# Redesigning a minibinder for a Mycena ricin B lectin domain-containing protein

The target is a ricin B lectin domain-containing protein from Mycena.

Target sequence: MFSPWYILLATASSATAAALSRRITYAFSISDFQGHMLDLSDGGVENYTPVQSFTPANTTNQQWALISSQDSRQLWEIHNVGSGTNMAHTTALLEKPGPAIHAQVVGGNQTTWWRMSCSSEGCRFSDADSNLALTAWPETAGYPSSPVKTGFKSQALCITY

Starting binder: MELDLEEKFKIPEEYREEFKEFSKKMRKELGFEDNEEDNREIYEAFVETMEEMKGPIPLLKTL

This is the structural model for those sequences.
Amino acid sequence: MFSPWYILLATASSATAAALSRRITYAFSISDFQGHMLDLSDGGVENYTPVQSFTPANTTNQQWALISSQDSRQLWEIHNVGSGTNMAHTTALLEKPGPAIHAQVVGGNQTTWWRMSCSSEGCRFSDADSNLALTAWPETAGYPSSPVKTGFKSQALCITY
Amino acid sequence: MELDLEEKFKIPEEYREEFKEFSKKMRKELGFEDNEEDNREIYEAFVETMEEMKGPIPLLKTL
């Protein structure tokens, strides 16, 4: 075991080999039209922790791993690096889904599938079940954050490594 | 441009400039149009944003 695959395998013990065989998970920032980042409030790990649009900070609250579904390449889990929870919304976490417009986007410990569609303008996300869009709302004066909700209007978000 | 929405939704005077700016961004950045459904959604989004960021605004809620 050498050549490009090489270096990782040739030096490994069994525990090190298991660690090196894991795929590196890329962490992304997701920003909106106002230069804010999608942010898991205070790094909360519990269900229903709000996702907000917040001024840039160098925290894992603002770092997301995009993990594609094995069954559909258009479906994505949006995994928070800091909390280990996934981007969801309050209707998706309910036992019986209700109307999902203006559902709070939150961290959740269940997988929620998001349809991702990217163009030169950015990437748009919608809930795979309801097709409602992931939307960061405008800030109001004097506050560094604003809500992130589901809605009818899609929004191009910038994904940055 | 939402010149009449402040009157329609009875926005308190102290919030009218902020509502105008919020509405402008909702239209420009999120593609909201001038129709009954979109205008209602802009108003509801503004109320929710103010409540989550600045605390409860009873006059907006009760109107």

All structures and effects described here are computed at the binding interface, not measured.

## Glycine in place of Phe32, tyrosine in place of Asp38, methionine in place of Ala45

What happens when the binder changes Phe32 and Asp38, which meet the target's Lys153 through packing and a salt bridge respectively, and Ala45, which rests on its Trp137?

This design is predicted to bind worse than the starting binder, our reference. Met45 reaches the target's His102 as well as Trp137, but Gly32 loses contact and Tyr38 merely packs against Lys153. The losses may outweigh the gain.

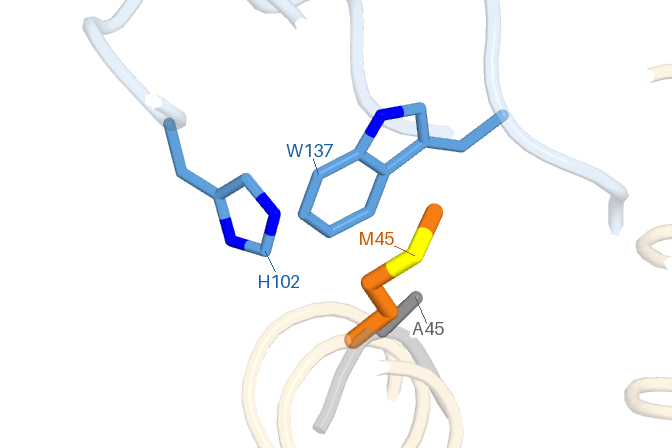
Methionine in place of Ala45 beside target His102 and Trp137, with the old side chain gray, the new one orange and the target blue. These views use one predicted model apiece and draw its polar contacts as dashes; the text goes by what most predictions agree on, which may be fewer bonds.

## Isoleucine in place of Lys25, glutamate in place of Phe32, tryptophan in place of Lys54

The binder's Lys25 lies against target Pro138 and Phe32 against Lys153, while Lys54 touches Tyr143 and hydrogen-bonds to the Ala141 backbone. What does replacing them do?

Predicted binding is far worse. The binder has no reliable placement, so contacts cannot explain why.

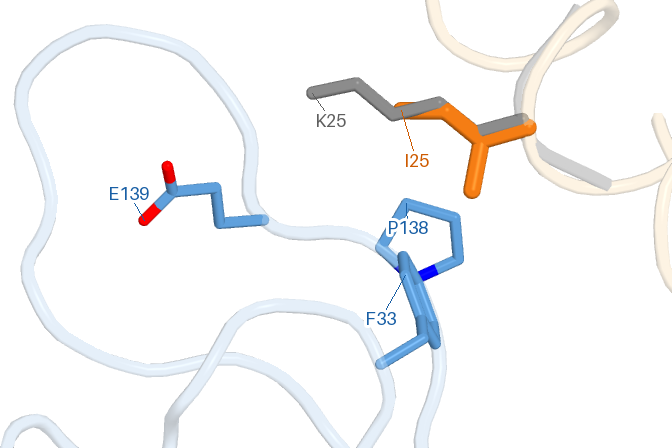
Isoleucine in place of Lys25, laid onto the reference pose near target Phe33, Pro138 and Glu139.

## Aspartate in place of Glu29, valine in place of Leu30, arginine in place of Glu37

How does the binder respond to changing Glu29, beside target Phe33, Leu30, against Thr135 and Gln155, and Glu37, which has no lasting contact?

It is predicted to bind much worse, with an uncertain pose. Shorter side chains might leave gaps, but no substitution can be singled out.

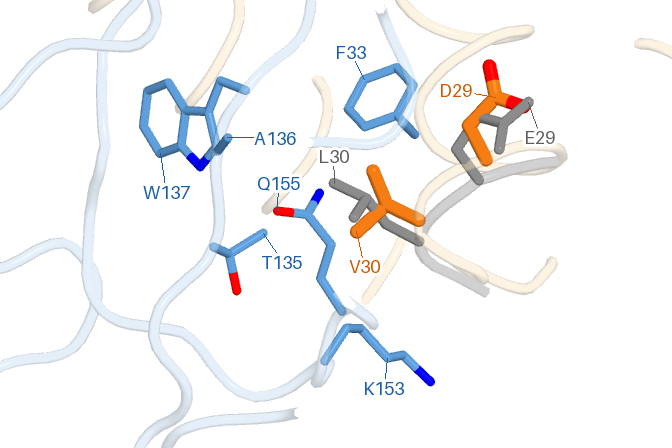
Valine in place of Leu30 and aspartate in place of Glu29, near target Phe33, Thr135 and Gln155.

## Arginine in place of Lys25, aspartate in place of Glu41, tyrosine in place of Met50

Binder Lys25 touches target Pro138, Glu41 hydrogen-bonds to His102, and Met50 leans on Thr140. How does this trio fare?

The design is predicted to bind far worse. Although every charge is preserved, no dependable pose emerges to reveal a cause.

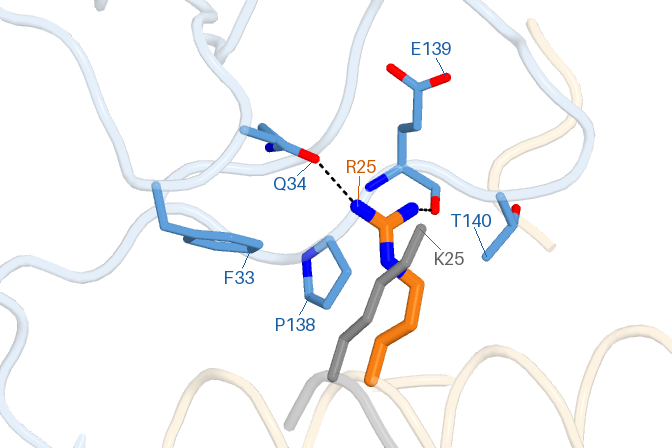
Arginine in place of Lys25, near target Pro138, Glu139 and Thr140.

## Alanine in place of Ser23, valine in place of Met53

Binder Ser23 makes no steady contact, whereas Met53 spans target Tyr143, Ser145, Ser146 and Pro147. What do smaller residues bring?

The result is predicted to bind worse. Ala23 stays clear of the target, and Val53 keeps only Tyr143. The uncovered strand from Ser145 to Pro147 probably matters, despite added packing by binder Glu18 and Phe22.

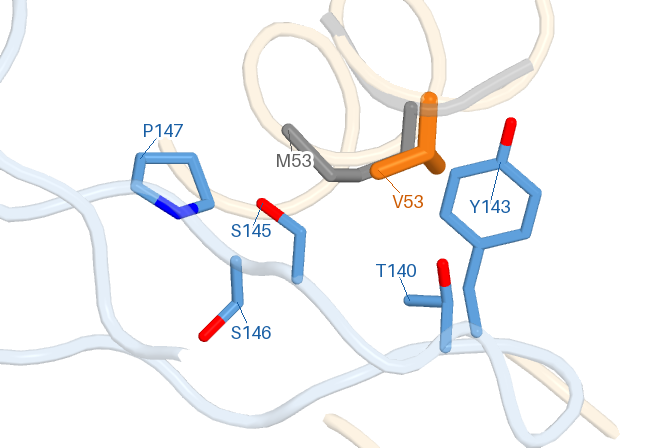
Valine in place of Met53, with target Tyr143, Ser145, Ser146 and Pro147.

## Tryptophan in place of Glu29, phenylalanine in place of Ala45

What if aromatic rings occupy binder positions 29 and 45, which face the target's Phe33 and Trp137?

Modelled binding gets much worse, and the pose is unreliable. Crowding by the bulky rings is one possibility.

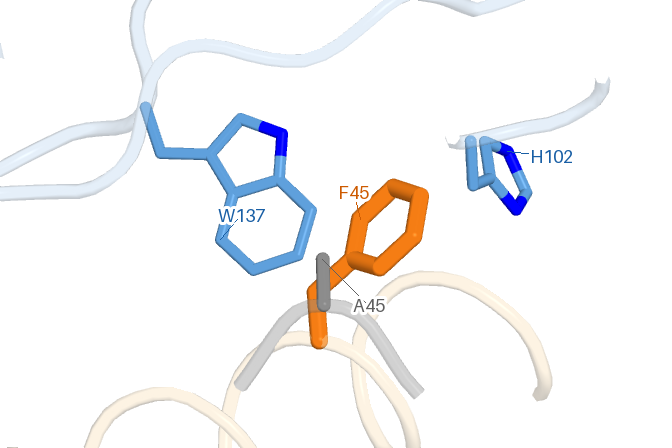
Phenylalanine in place of Ala45, near target His102 and Trp137.

## Leucine in place of Thr49, serine in place of Met50

Both binder residues touch target Thr140, and Thr49 also meets Pro147. What comes of enlarging one and shrinking the other?

This pair is predicted to bind far worse. With no trustworthy pose, the reason remains open.

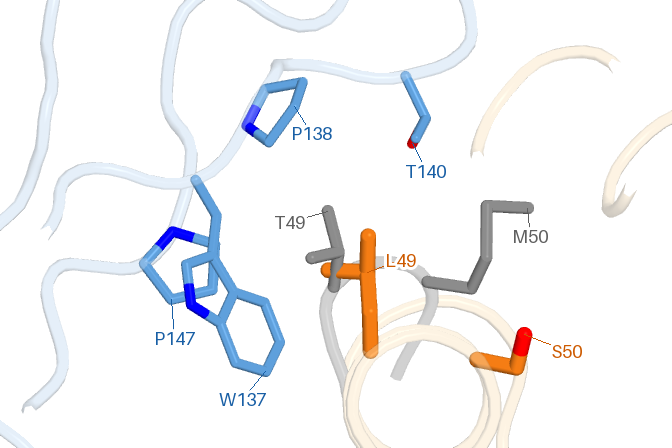
Leucine in place of Thr49 and serine in place of Met50, near target Thr140 and Pro147.

## Threonine in place of Gly31, tyrosine in place of Asp38

Binder Gly31 grazes target Lys153, and Asp38 forms a salt bridge with it. How do larger, neutral residues compare?

They are predicted to bind much worse, without a settled pose. The loop may need glycine's flexibility, though tyrosine at 38 could also contribute.

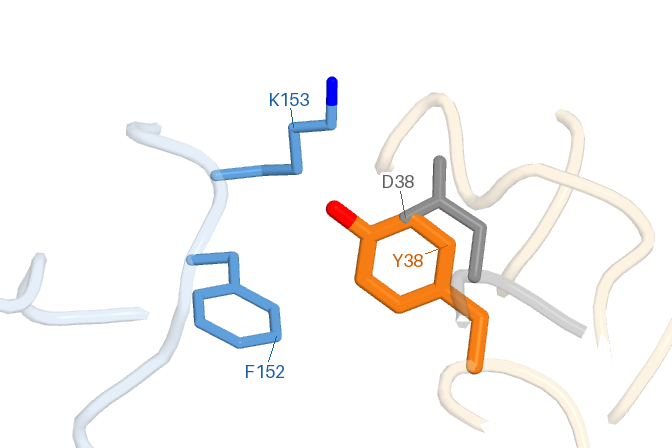
Tyrosine in place of Asp38, near target Phe152 and Lys153.

## Tyrosine in place of Phe32 and of Glu48

Binder Phe32 touches target Lys153, while Glu48 lies on Trp137, hydrogen-bonds to His102 and forms a salt bridge with Lys149. What does tyrosine do at both sites?

Predicted binding becomes far worse, and the placement is doubtful. Glu48's polar interactions are the likelier loss, since position 32 only gains a hydroxyl.

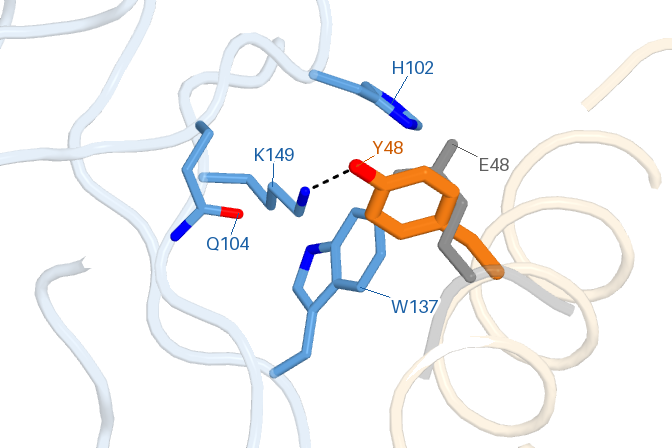
Tyrosine in place of Glu48, near target His102, Trp137 and Lys149.

## Methionine in place of Glu41, arginine in place of Met53

What follows from changing binder Glu41, hydrogen-bonded to target His102, and Met53, spread over Tyr143 and Ser145 to Pro147?

The design is predicted to bind worse. Met41 loses contact, and Arg53 keeps Tyr143 but leaves the strand to hydrogen-bond with Thr140. Those bonds apparently do not make up for the losses.

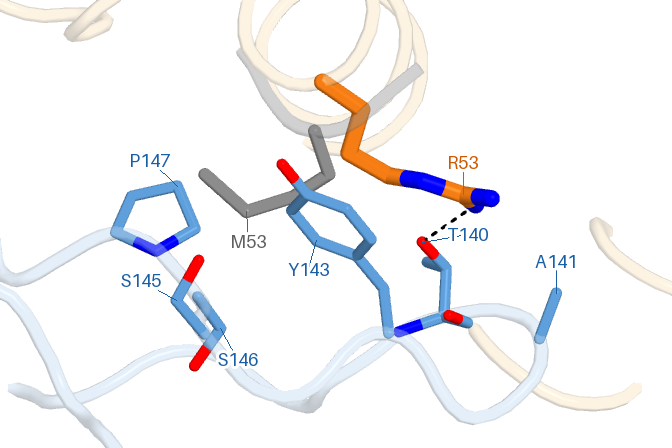
Arginine in place of Met53, with target Thr140, Tyr143 and Pro147.

## Glutamine in place of Glu18, leucine in place of Met50

Both binder residues pack against target Thr140, and Glu18 also hydrogen-bonds to the Ala141 backbone. How do similar side chains perform?

They are predicted to bind worse. Leu50 retains Thr140, but Gln18 only rests against Ala141, suggesting that the backbone hydrogen bond is valuable.

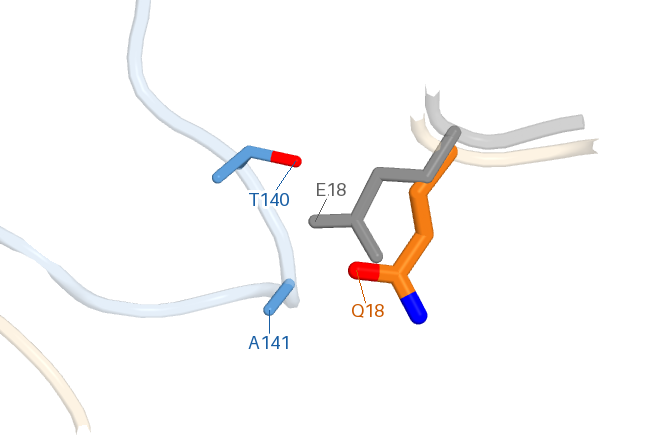
Glutamine in place of Glu18, with target Thr140 and Ala141.

## Phenylalanine in place of Glu52, glutamine in place of Met53

Binder Glu52 touches target Pro147 and forms a salt bridge with Lys149, while Met53 covers Tyr143 and the adjoining strand. What happens when their polar and nonpolar roles swap?

This design is predicted to bind better and becomes the reference. Phe52 gives up the salt bridge but covers the target's Gln52, Ser145, Ser146 and Pro147. Gln53 keeps Tyr143 and hydrogen-bonds to Thr140, including its backbone. The broad ring plausibly takes over the strand, freeing position 53 for other contacts.

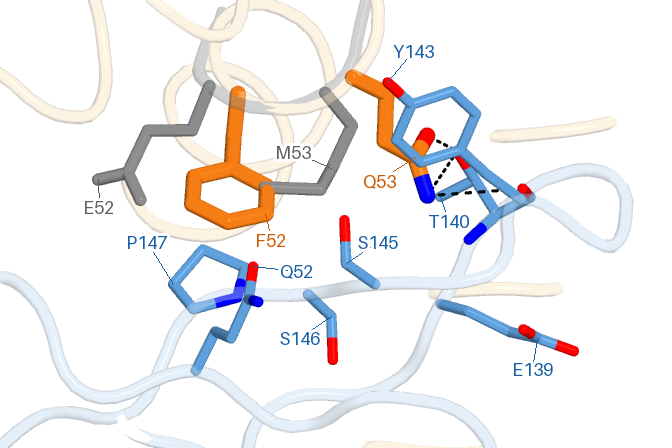
Phenylalanine in place of Glu52 and glutamine in place of Met53, with target Gln52, Thr140, Tyr143 and Pro147.

## Leucine in place of Phe32, methionine in place of Gln53

Binder Phe32 packs against target Lys153, and Gln53 touches Tyr143 and hydrogen-bonds to Thr140. How do aliphatic replacements fare?

Binding is predicted to be far worse. Met53 meets target Thr140, Ala141 and Tyr143, trading the Thr140 hydrogen bonds for one from its own backbone to Tyr143. Leu32 loses Lys153, and Asp38's salt bridge disappears too, so that end of the interface may loosen.

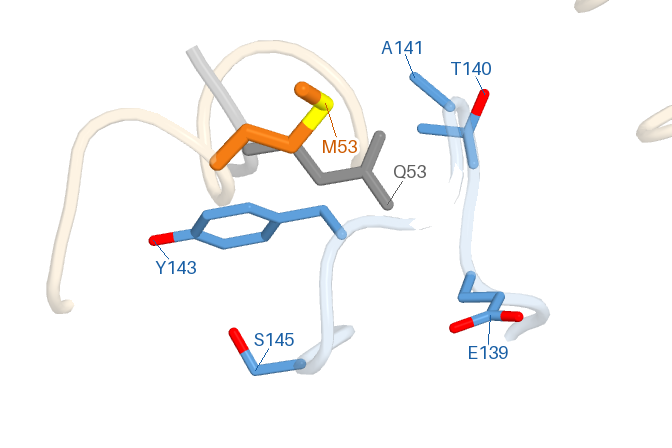
Methionine in place of Gln53, with target Thr140, Ala141 and Tyr143.

## Aspartate in place of Glu29, tyrosine in place of Phe32

What do modest changes do at binder positions 29 and 32, which touch target Phe33 and Lys153?

The pair is predicted to bind better, making this the new reference. Both keep their partners. Nearby, binder Lys25 gains a hydrogen bond to the target's Glu139 backbone, Met26 reaches Trp137 and Leu30 reaches Pro138, while some packing on Thr135 and Thr140 is lost. The helix may seat more favorably. Each substitution appeared earlier in a poorer design, so context matters.

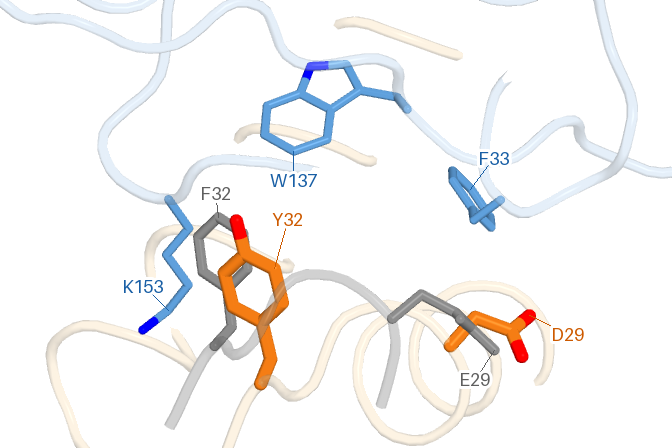
Tyrosine in place of Phe32 and aspartate in place of Glu29, with target Phe33, Trp137 and Lys153.

## Arginine in place of Lys25, glutamine in place of Tyr32

Binder Lys25 touches target Pro138 and bonds to the Glu139 backbone, while Tyr32 lies against Lys153. What do these replacements change?

The design is predicted to bind much worse, although both contact sets survive. Binder Met26 and Glu41 lose target Trp137, which Glu48 now packs against, and Glu41 loses its His102 hydrogen bond. The damage may be indirect.

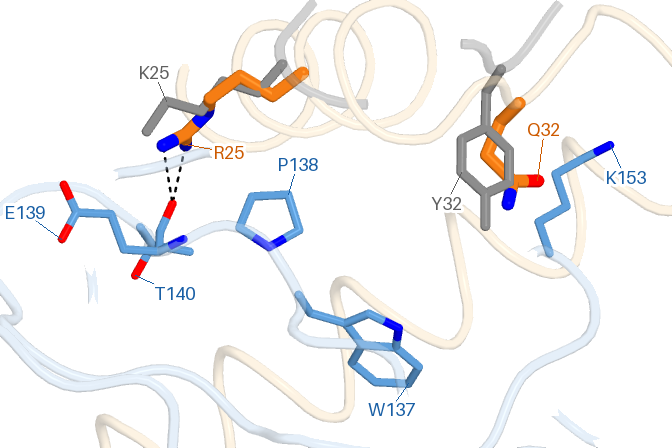
Arginine in place of Lys25 and glutamine in place of Tyr32, with target Pro138, Glu139 and Lys153.

## Valine in place of Phe52, phenylalanine in place of Lys54

What if the ring moves from binder position 52, over target Gln52 and Ser145 to Pro147, to position 54, beside Tyr143?

Predicted binding is far worse. Val52 reaches only Pro147, Phe54 makes no lasting contact, and packing around target Trp137 shifts. Valine seems too small to cover the strand.

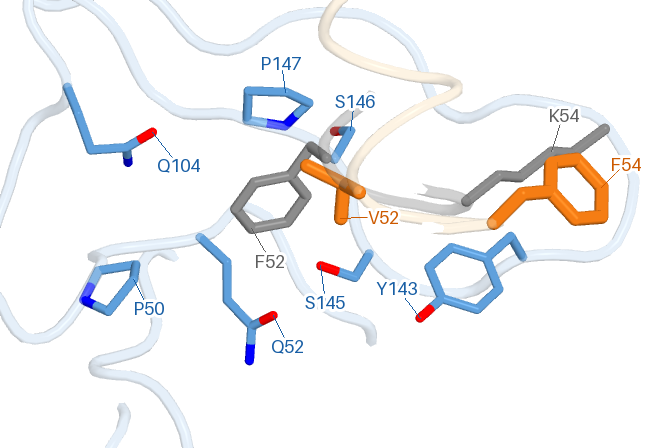
Valine in place of Phe52 and phenylalanine in place of Lys54, with target Gln52, Tyr143 and Pro147.

## Asparagine in place of Asp38, valine in place of Gln53, arginine in place of Lys54

Binder Asp38 forms a salt bridge with target Lys153, Gln53 hydrogen-bonds to Thr140 and the Ser145 backbone, and both Gln53 and Lys54 touch Tyr143. How does this combination compare?

It is predicted to bind better and takes over as the reference. Asn38 only brushes Lys153, while Val53 and Arg54 pack against Tyr143. These contacts do not explain the gain. Valine at 53 may be acceptable now because Phe52 covers the strand.

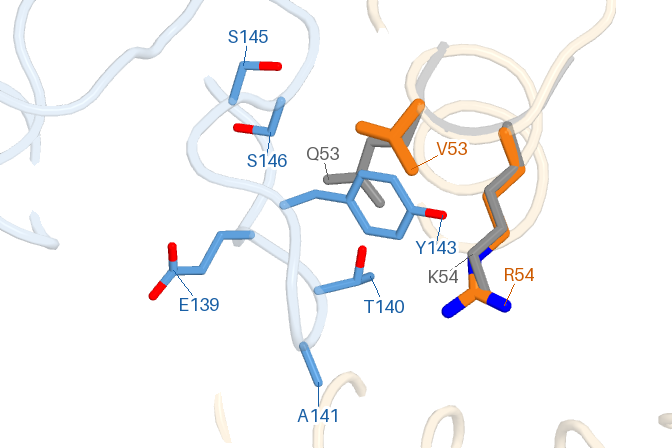
Valine in place of Gln53 and arginine in place of Lys54, with target Thr140, Tyr143 and Ser145.

## Aspartate in place of Glu44, glutamine in place of Glu48

Binder Glu44 touches target His102, while Glu48 hydrogen-bonds to His102 and Trp137 and lies against Lys149. What does shortening one and neutralizing the other do?

The design is predicted to bind about as well, and the reference stays. Asp44 just skims His102, and Gln48 keeps the glutamate's contacts. Hydrogen bonding at 48 seems to matter more than charge.

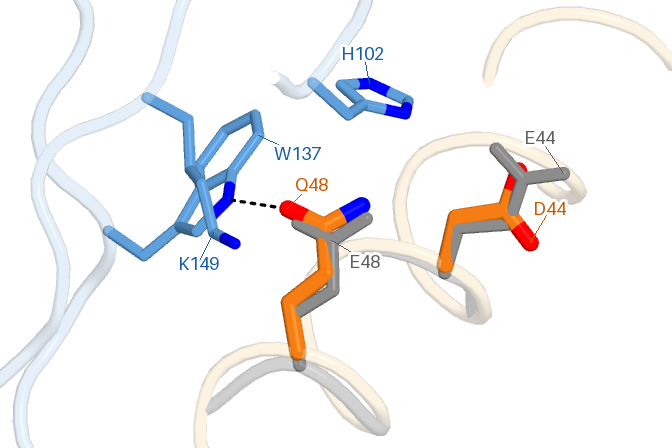
Aspartate in place of Glu44 and glutamine in place of Glu48, with target His102, Trp137 and Lys149.

## Glutamine in place of Phe52, phenylalanine in place of Leu63

Binder Phe52 covers target Pro50, Gln52, Ser146 and Pro147, whereas Leu63 has no steady contact. What is the effect of changing both?

This design is predicted to bind far worse. Phe63 stays away, and the binder's new Gln52 keeps only Pro147. Glu48 regains its salt bridge to target Lys149, but several Trp137 contacts vanish. Losing the ring is the likeliest cause.

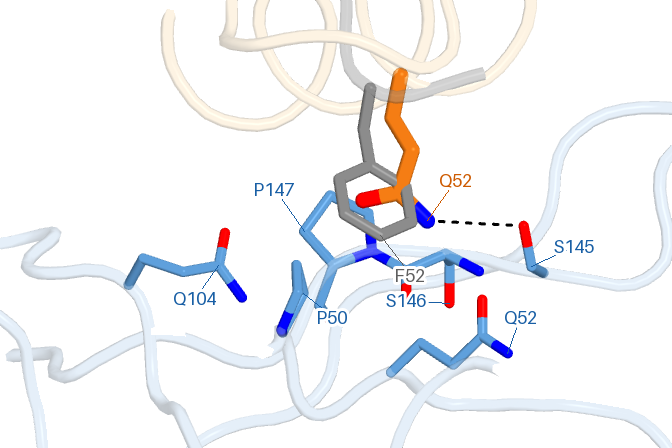
Glutamine in place of Phe52, with target Pro50, Gln52, Ser146 and Pro147.

## What this target wants from a binder

The best design carries Asp29, Tyr32, Asn38, Phe52, Val53 and Arg54. It is predicted to bind far better than the start, with a confidently modelled interface.

Final binder: MELDLEEKFKIPEEYREEFKEFSKKMRKDLGYEDNEENNREIYEAFVETMEFVRGPIPLLKTL

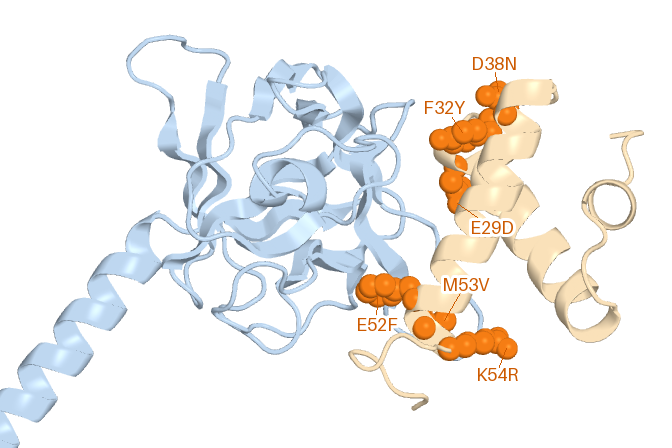
The final complex, with the target pale blue, the binder pale orange and side chains that differ from the start as orange spheres.

The predictions favor broad aromatic packing at binder position 52, over target Pro50, Gln52, Ser146 and Pro147, and an aromatic residue at 32 against Lys153. Binder Phe22, Met26 and Leu30 supply nonpolar packing around target Pro138, Asp29 meets Phe33, and Val53 and Arg54 meet Tyr143. The small Ala45 and Thr49 rest on target Trp137 and Pro147.

They also favor keeping hydrogen-bonding side chains: binder Glu18 and Lys25 for the target's Ala141 and Glu139 backbone, Glu41 for His102, and glutamate or glutamine at 48 for His102 and Trp137. The starting salt bridges appear dispensable.

The modelled results argue against removing the rings at 32 and 52, placing aromatics at 45, 48, 50 or 54, and disturbing the contacts around target Trp137. Because substitutions always came in groups, these preferences remain inferences.